Engineer: The target is the iron-sulfur cluster assembly protein CyaY from Pseudomonadota: MDEATFLVAAEATMQQLEAAIEMAAEAADVDVDIDLQAGGVLQLTFEDDSQIIINRHAVAREIWVAARSGGFHFRPEGNQWRGTRDGQDLWSMLTTLISQQVGTTLKLIR

The starting binder is a nanobody, numbered sequentially along its chain: QVQLVETGGGLVQAGGSLRLSCATSGFTSRNTDMGWYRQAPGKERELVASIFDVGFENYADSVKGRFTISRDNAKNTISLEMNSLKPDDTAVYYCNIYDLLRGDGDNWGQGTQVTVSS

How does it sit?

Analyst: Both the structures and the binding changes here are computed, with nothing measured in a lab. The nanobody lies across the target's strands. CDR3 meets target Ile53, Asn55, Arg56, His57 and Trp64, CDR1 touches Ile53, Trp64 and His73, and CDR2 reaches from Ala66 to His73 and over to Arg85. The framework covers target Val59 and Ala60, and its Glu44 and Asp61 form salt bridges with target Arg61 and Arg75.

Engineer: The first trial combines Asp33Glu, Ser50Arg and Gly103Ser. What do they replace?

Analyst: Asp33 lies against target Trp64 and hydrogen-bonds to His73, Ser50 grazes that histidine, and Gly103's backbone bonds to target Arg56. Computed binding goes down sharply, with no reliable pose. All three residues grow, so crowding is plausible, but their effects cannot be separated.

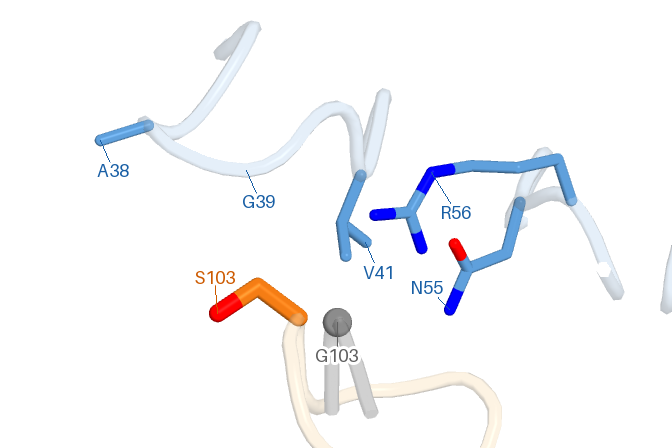
Gly103Ser near target Asn55 and Arg56, with the old residue gray, the new one orange and target residues blue. These views use one predicted model apiece and draw its polar contacts as dashes; the description keeps to bonds found in a majority of the models.

Engineer: What about Tyr98Ile alone?

Analyst: Tyr98, in CDR3, rests on target His57 and Trp64 and hydrogen-bonds to Asn55 and the Arg56 backbone. The variant underperforms badly in silico and has no dependable placement. Isoleucine offers neither a flat ring nor a hydroxyl, so this pocket probably needs more than hydrophobic bulk.

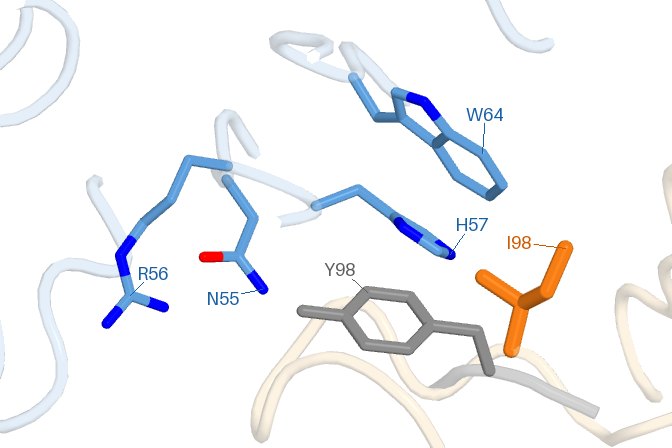
Tyr98Ile beside target Asn55, Arg56, His57 and Trp64.

Engineer: And Asp33Val with Phe52Thr and Phe56Thr?

Analyst: Besides Asp33, this replaces two CDR2 rings: Phe52 covers target Ala66, Gly70 and Gly71, and Phe56 covers Ser69 and Gly70. The set is computed to be strongly unfavorable, and the pose becomes uncertain. Removing both rings may leave that flat patch too bare, though no single edit can be blamed.

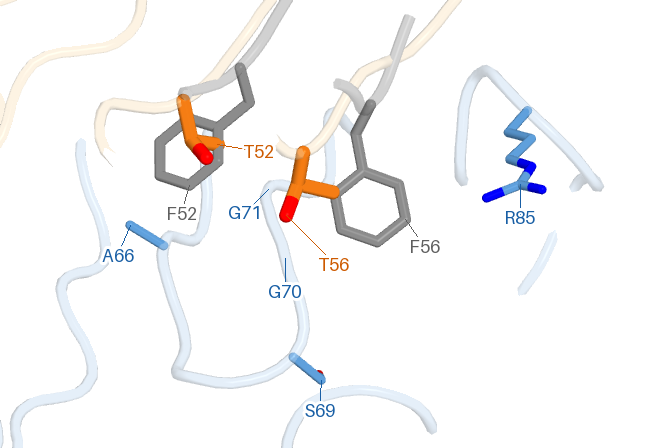
Phe52Thr and Phe56Thr near target Ala66, Ser69, Gly70 and Gly71.

Engineer: How do Ser50Gly, Tyr98Ile and Leu100Pro fare?

Analyst: Ser50 and Tyr98 sit as before, while Leu100 leans on target Trp64 and bonds to Asn55 through its backbone. Computed binding drops steeply, leaving no trustworthy pose. Tyr98Ile could suffice to explain it. Proline also lacks a backbone NH, which might disturb the pairing with the target strand.

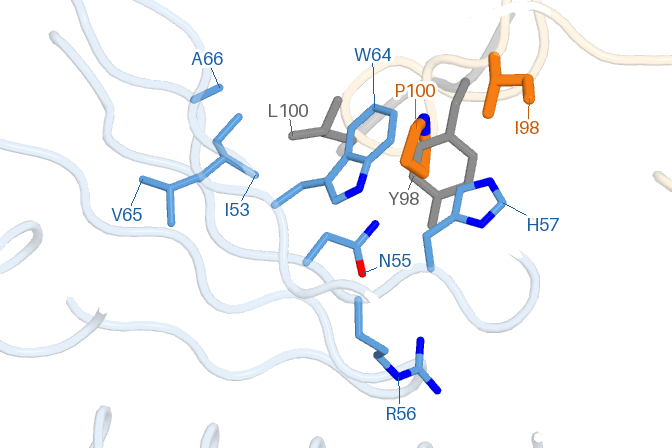
Leu100Pro and Tyr98Ile near target Ile53, Asn55, His57 and Trp64.

Engineer: Next are Tyr98Gln, Asp99Thr and Gly103Pro, all in CDR3.

Analyst: Asp99 only brushes target Asn55, whereas Tyr98 and Gly103 both bond to Arg56. This variant underperforms heavily in silico, and its position is unresolved. Glutamine can hydrogen-bond but has no ring, and proline restricts the loop. Either could contribute.

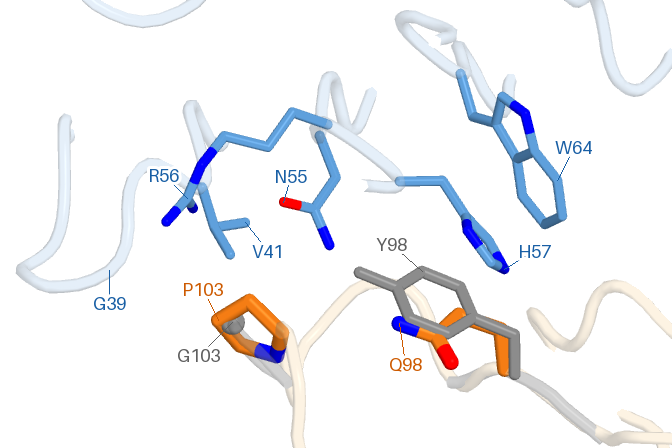
Tyr98Gln and Gly103Pro around target Asn55, Arg56, His57 and Trp64.

Engineer: What happens with Asp33Gly, Asn58Ala and Leu100Tyr?

Analyst: Asp33 and Leu100 both touch target Trp64. Asn58 lies against target His73 and Arg85 and hydrogen-bonds to Thr84. Together the edits are computed to be very unfavorable, without a credible pose. Two polar side chains disappear while a larger ring arrives, and which matters most is unclear.

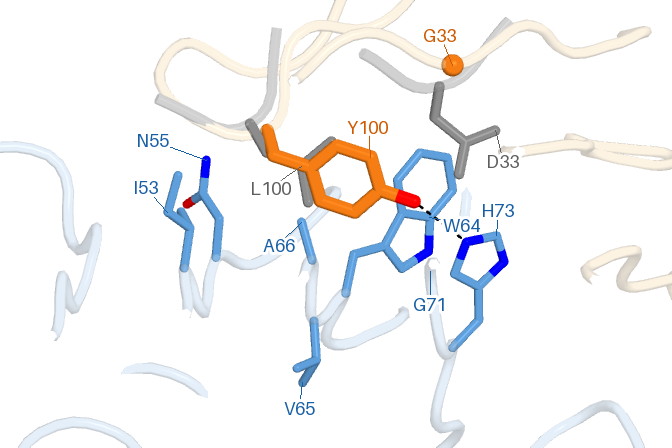
Leu100Tyr and Asp33Gly near target Asn55, Trp64 and His73.

Engineer: Then Ser50Lys, Leu101Met and Arg102Gly?

Analyst: Ser50 skims target His73, Leu101 rests on Ile53, and Arg102's backbone bonds to Asn55. Computed binding falls a long way, and no pose is convincing. Lysine may be too long for its spot, or glycine may loosen CDR3, but both ideas are speculative.

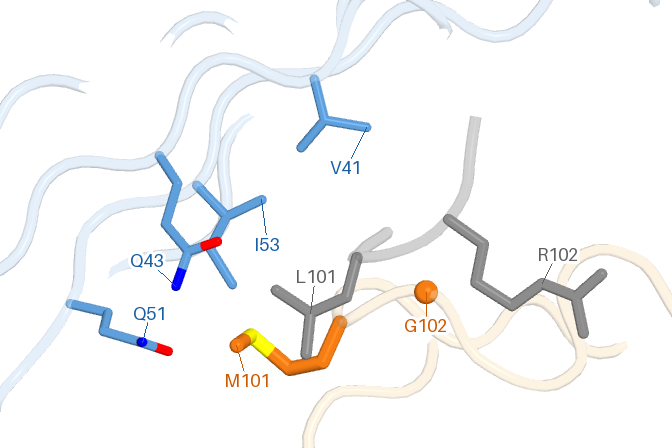
Leu101Met and Arg102Gly, overlaid on the earlier design's pose, near target Val41, Gln43 and Ile53.

Engineer: How about Asn31Ser, Tyr98Ile and Leu101His?

Analyst: Asn31 and Leu101 share target Ile53, and Tyr98 sits against His57 and Trp64. In silico, the combination underperforms by a wide margin and cannot be placed reliably. Since Tyr98Ile does that alone, we learn little about the other edits.

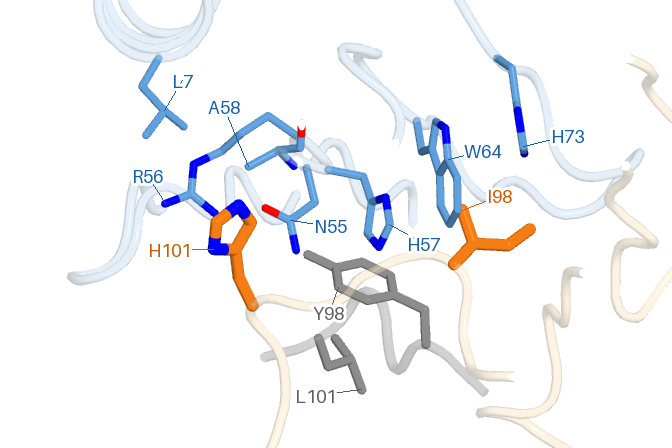
Tyr98Ile and Leu101His, overlaid on the earlier design's pose, with target Asn55, His57 and Trp64.

Engineer: What does Leu100Arg do by itself?

Analyst: It replaces the leucine that touches target Trp64 and pairs with Asn55. Computed binding goes down markedly. Arginine keeps the backbone bond but lies against target Ala66 instead of Trp64. Binder Tyr37 gains a bond to His57, while Asn31 leaves Ile53, Asp33 loses its bond to His73, and Phe52 leaves Gly70. The long, charged chain seems to unsettle its neighbors.

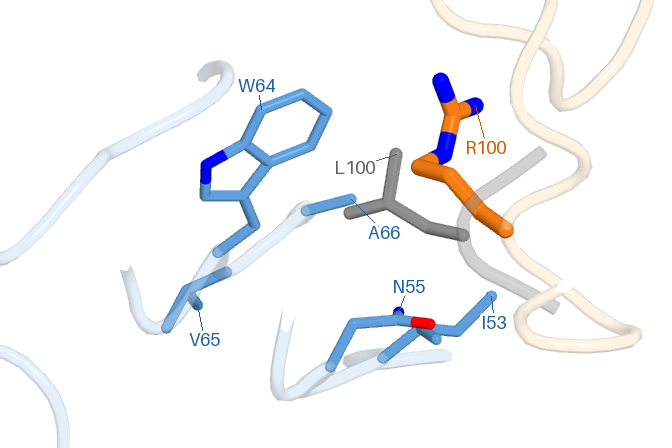
Leu100Arg among target Ile53, Asn55, Trp64 and Ala66.

Engineer: And Gly105Leu by itself?

Analyst: Gly105, in CDR3, has no consistent contact with the target. With leucine, the design far outperforms the start in silico and becomes the best design so far. Leu105 settles against target His57. Binder Tyr37 gains a bond to that histidine, Phe56 reaches target Phe72, and Leu100 reaches Ile53. Tyr98 and Arg102 lose their bonds to target Asn55, and Asp106 loses its bond to His57. Covering the histidine with a nonpolar side chain apparently outweighs those losses.

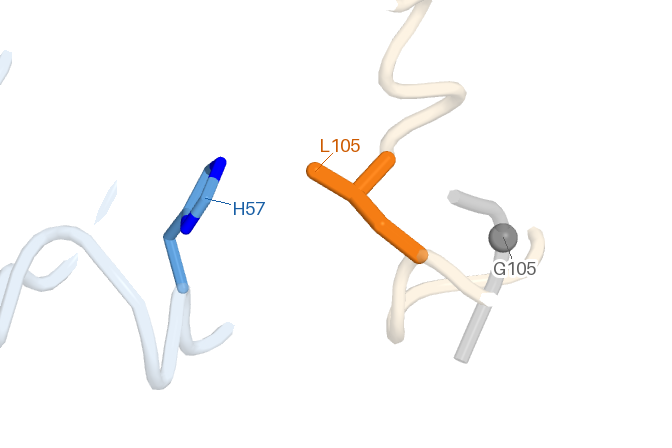
Gly105Leu beside target His57, with the old binder overlaid on the new pose.

Engineer: With Leu105 carried forward, what about Asp33Thr, Phe56Ser and Leu101Val?

Analyst: Asp33 still touches target Trp64 and His73, Phe56 covers Ser69, Gly70 and Phe72, and Leu101 touches Ile53. Computed binding goes up, so all three edits join the best design so far. Thr33 keeps Trp64 but not the His73 bond, and Val101 keeps Ile53. Ser56 nestles against target Gly70 and Gly71, bonding to the latter's backbone. Binder Ser50 and Phe52 now reach Trp64, and Phe52 also meets His73 while leaving Gly70. Bonds to target Thr84 and Arg85 are lost. Smaller side chains may allow closer seating, but the credit is shared.

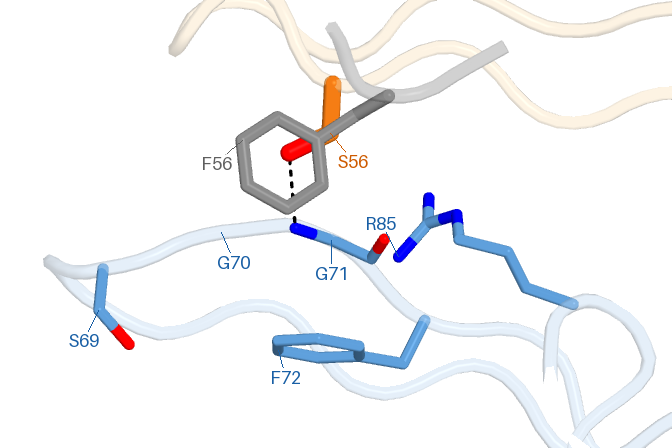
Phe56Ser beside target Ser69, Gly70, Gly71 and Phe72.

Engineer: From there, Thr33Val, Ser56Asp and Glu57Thr?

Analyst: Thr33 touches target Trp64, Ser56 bonds to Gly71, and Glu57's backbone bonds to Arg85. The set is computed to be favorable and is kept as the best design so far. Those contacts persist, and Asp56 adds a salt bridge with target Arg85, although binder Leu100 and Val101 leave Ile53. The charge pair is a plausible contributor, though not isolated. Valine at 33 also appeared in a much poorer variant, so its surroundings seem to matter.

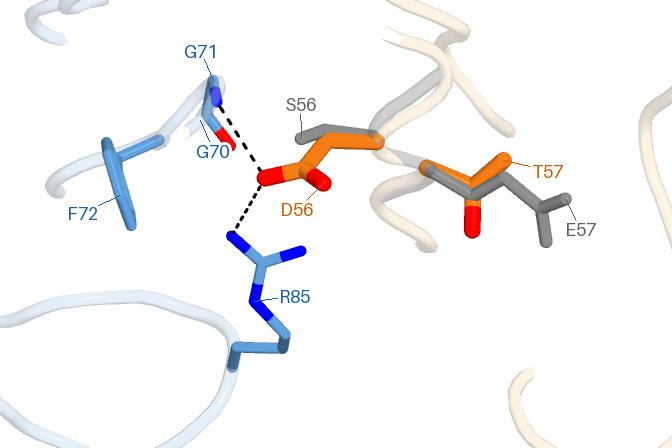
Ser56Asp and Glu57Thr near target Gly70, Gly71 and Arg85.

Engineer: What does Val54Glu do to that design?

Analyst: Val54, in CDR2, sits against target Gly70. The edit is computed to be highly unfavorable. Glu54 keeps that contact and bonds to the target's Gly71 backbone, and some contacts return elsewhere. However, binder Asn58 loses its own bond to Gly71, and Asp56 loses its Gly71 packing and its Arg85 salt bridge. A second carboxylate nearby may push the aspartate out of position.

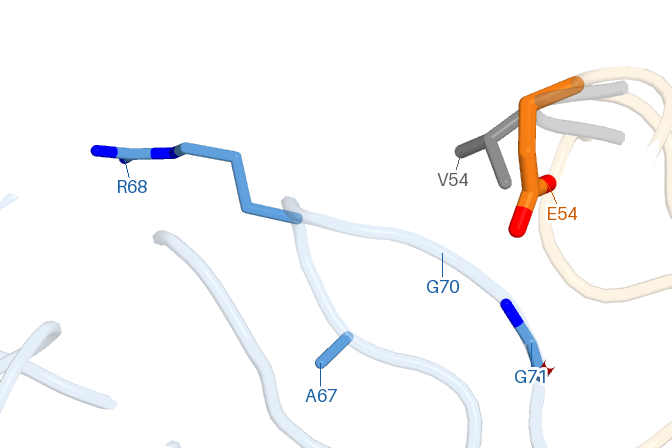
Val54Glu near target Arg68, Gly70 and Gly71.

Engineer: And Asn31Leu, Val54Ser and Asp56Ser together?

Analyst: Asn31 touches target Ile53, Val54 touches Gly70, and Asp56 holds Gly71 and Arg85. The variant underperforms the best design so far in silico. Leu31 and Ser54 make only glancing contact, and Ser56 keeps the Gly71 bond but cannot form the salt bridge. Looser packing and the missing charge could both be responsible.

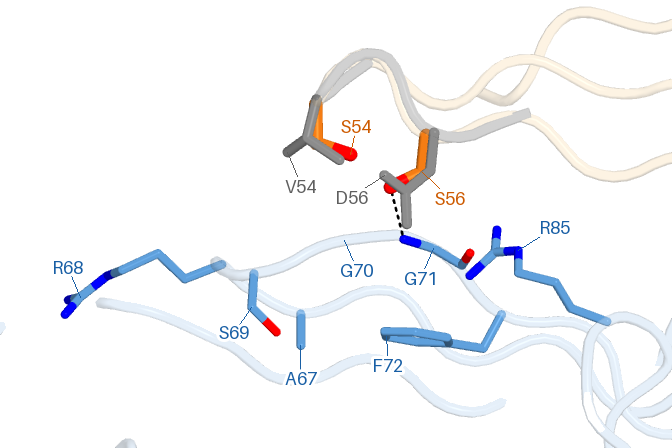
Asp56Ser and Val54Ser near target Gly70, Gly71 and Arg85.

Engineer: What about Gly103Trp?

Analyst: In this design Gly103 just skirts target Asn55 and Arg56. Computed binding goes down substantially. The tryptophan reaches target Ala38 and Gly39, and binder Tyr98 regains its Asn55 bond, but Leu105 slips off target Val59 and Ser50 off Trp64. The loop may need glycine's small size or flexibility, which would also fit the serine and proline variants.

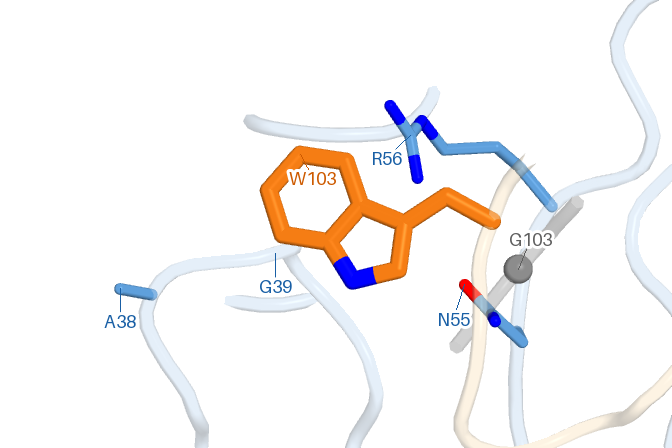
Gly103Trp near target Ala38, Gly39, Asn55 and Arg56.

Engineer: How do Ser50Ala, Phe52Trp and Leu105Glu compare?

Analyst: Ser50 now touches target Trp64 and bonds to His73. Phe52 spans Trp64, Ala66, Gly71 and His73, and Leu105 covers His57 and Val59. The combination underperforms severely in silico. Ala50 loses the hydrogen bond, and Glu105 finds no lasting contact. Trp52 adds target Val65 and a few contacts appear elsewhere, but binder Asp56 loses its packing and salt bridge. Uncovering His57 probably hurts, given the Gly105Leu result, though the other edits may too.

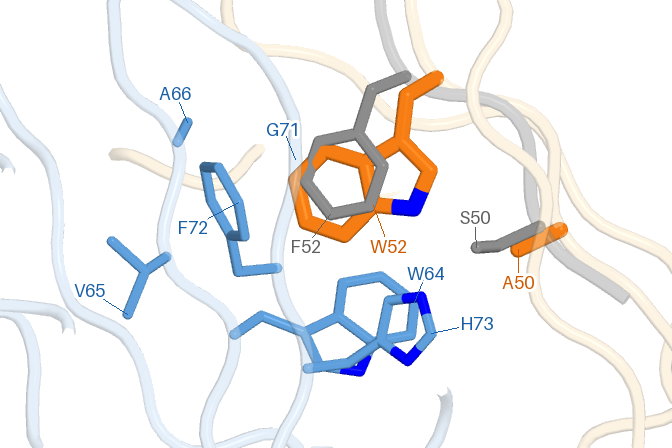
Phe52Trp and Ser50Ala near target Trp64, Ala66, Gly71 and His73.

Engineer: Which design is best overall?

Analyst: The one carrying Asp33Val, Phe56Asp, Glu57Thr, Leu101Val and Gly105Leu. Its predicted interface is confident, and it far outperforms the start in silico: QVQLVETGGGLVQAGGSLRLSCATSGFTSRNTVMGWYRQAPGKERELVASIFDVGDTNYADSVKGRFTISRDNAKNTISLEMNSLKPDDTAVYYCNIYDLVRGDLDNWGQGTQVTVSS

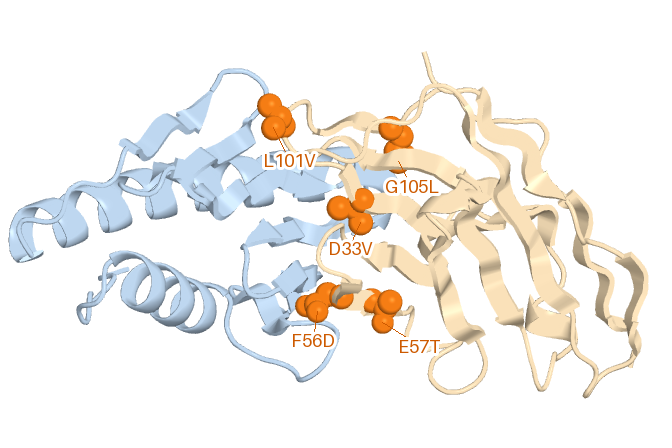
The whole final complex, target pale blue and binder pale orange, with side chains that differ from the start as orange spheres.

Engineer: So what does this target want from a binder?

Analyst: The predictions favor nonpolar cover on target His57 and Val59, supplied by binder Leu105 and Tyr37, and a tyrosine at 98 that meets His57 and Trp64 while bonding to the Arg56 backbone. Single edits support Leu105 and Tyr98 directly. Around target Trp64 and His73, they favor a compact residue at binder position 33, with Ser50 and Phe52 alongside. Near target Gly71 and Arg85, they favor a short polar residue at binder position 56, with aspartate supplying a charge partner. Those preferences rest on combined edits. The framework salt bridges to target Arg61 and Arg75 persist but are never varied.

On the binder, the predictions argue against removing the ring at 98, putting arginine at 100, adding bulk at 103 or placing glutamate at 54. They favor judging the whole interface, since a new contact often comes with losses elsewhere.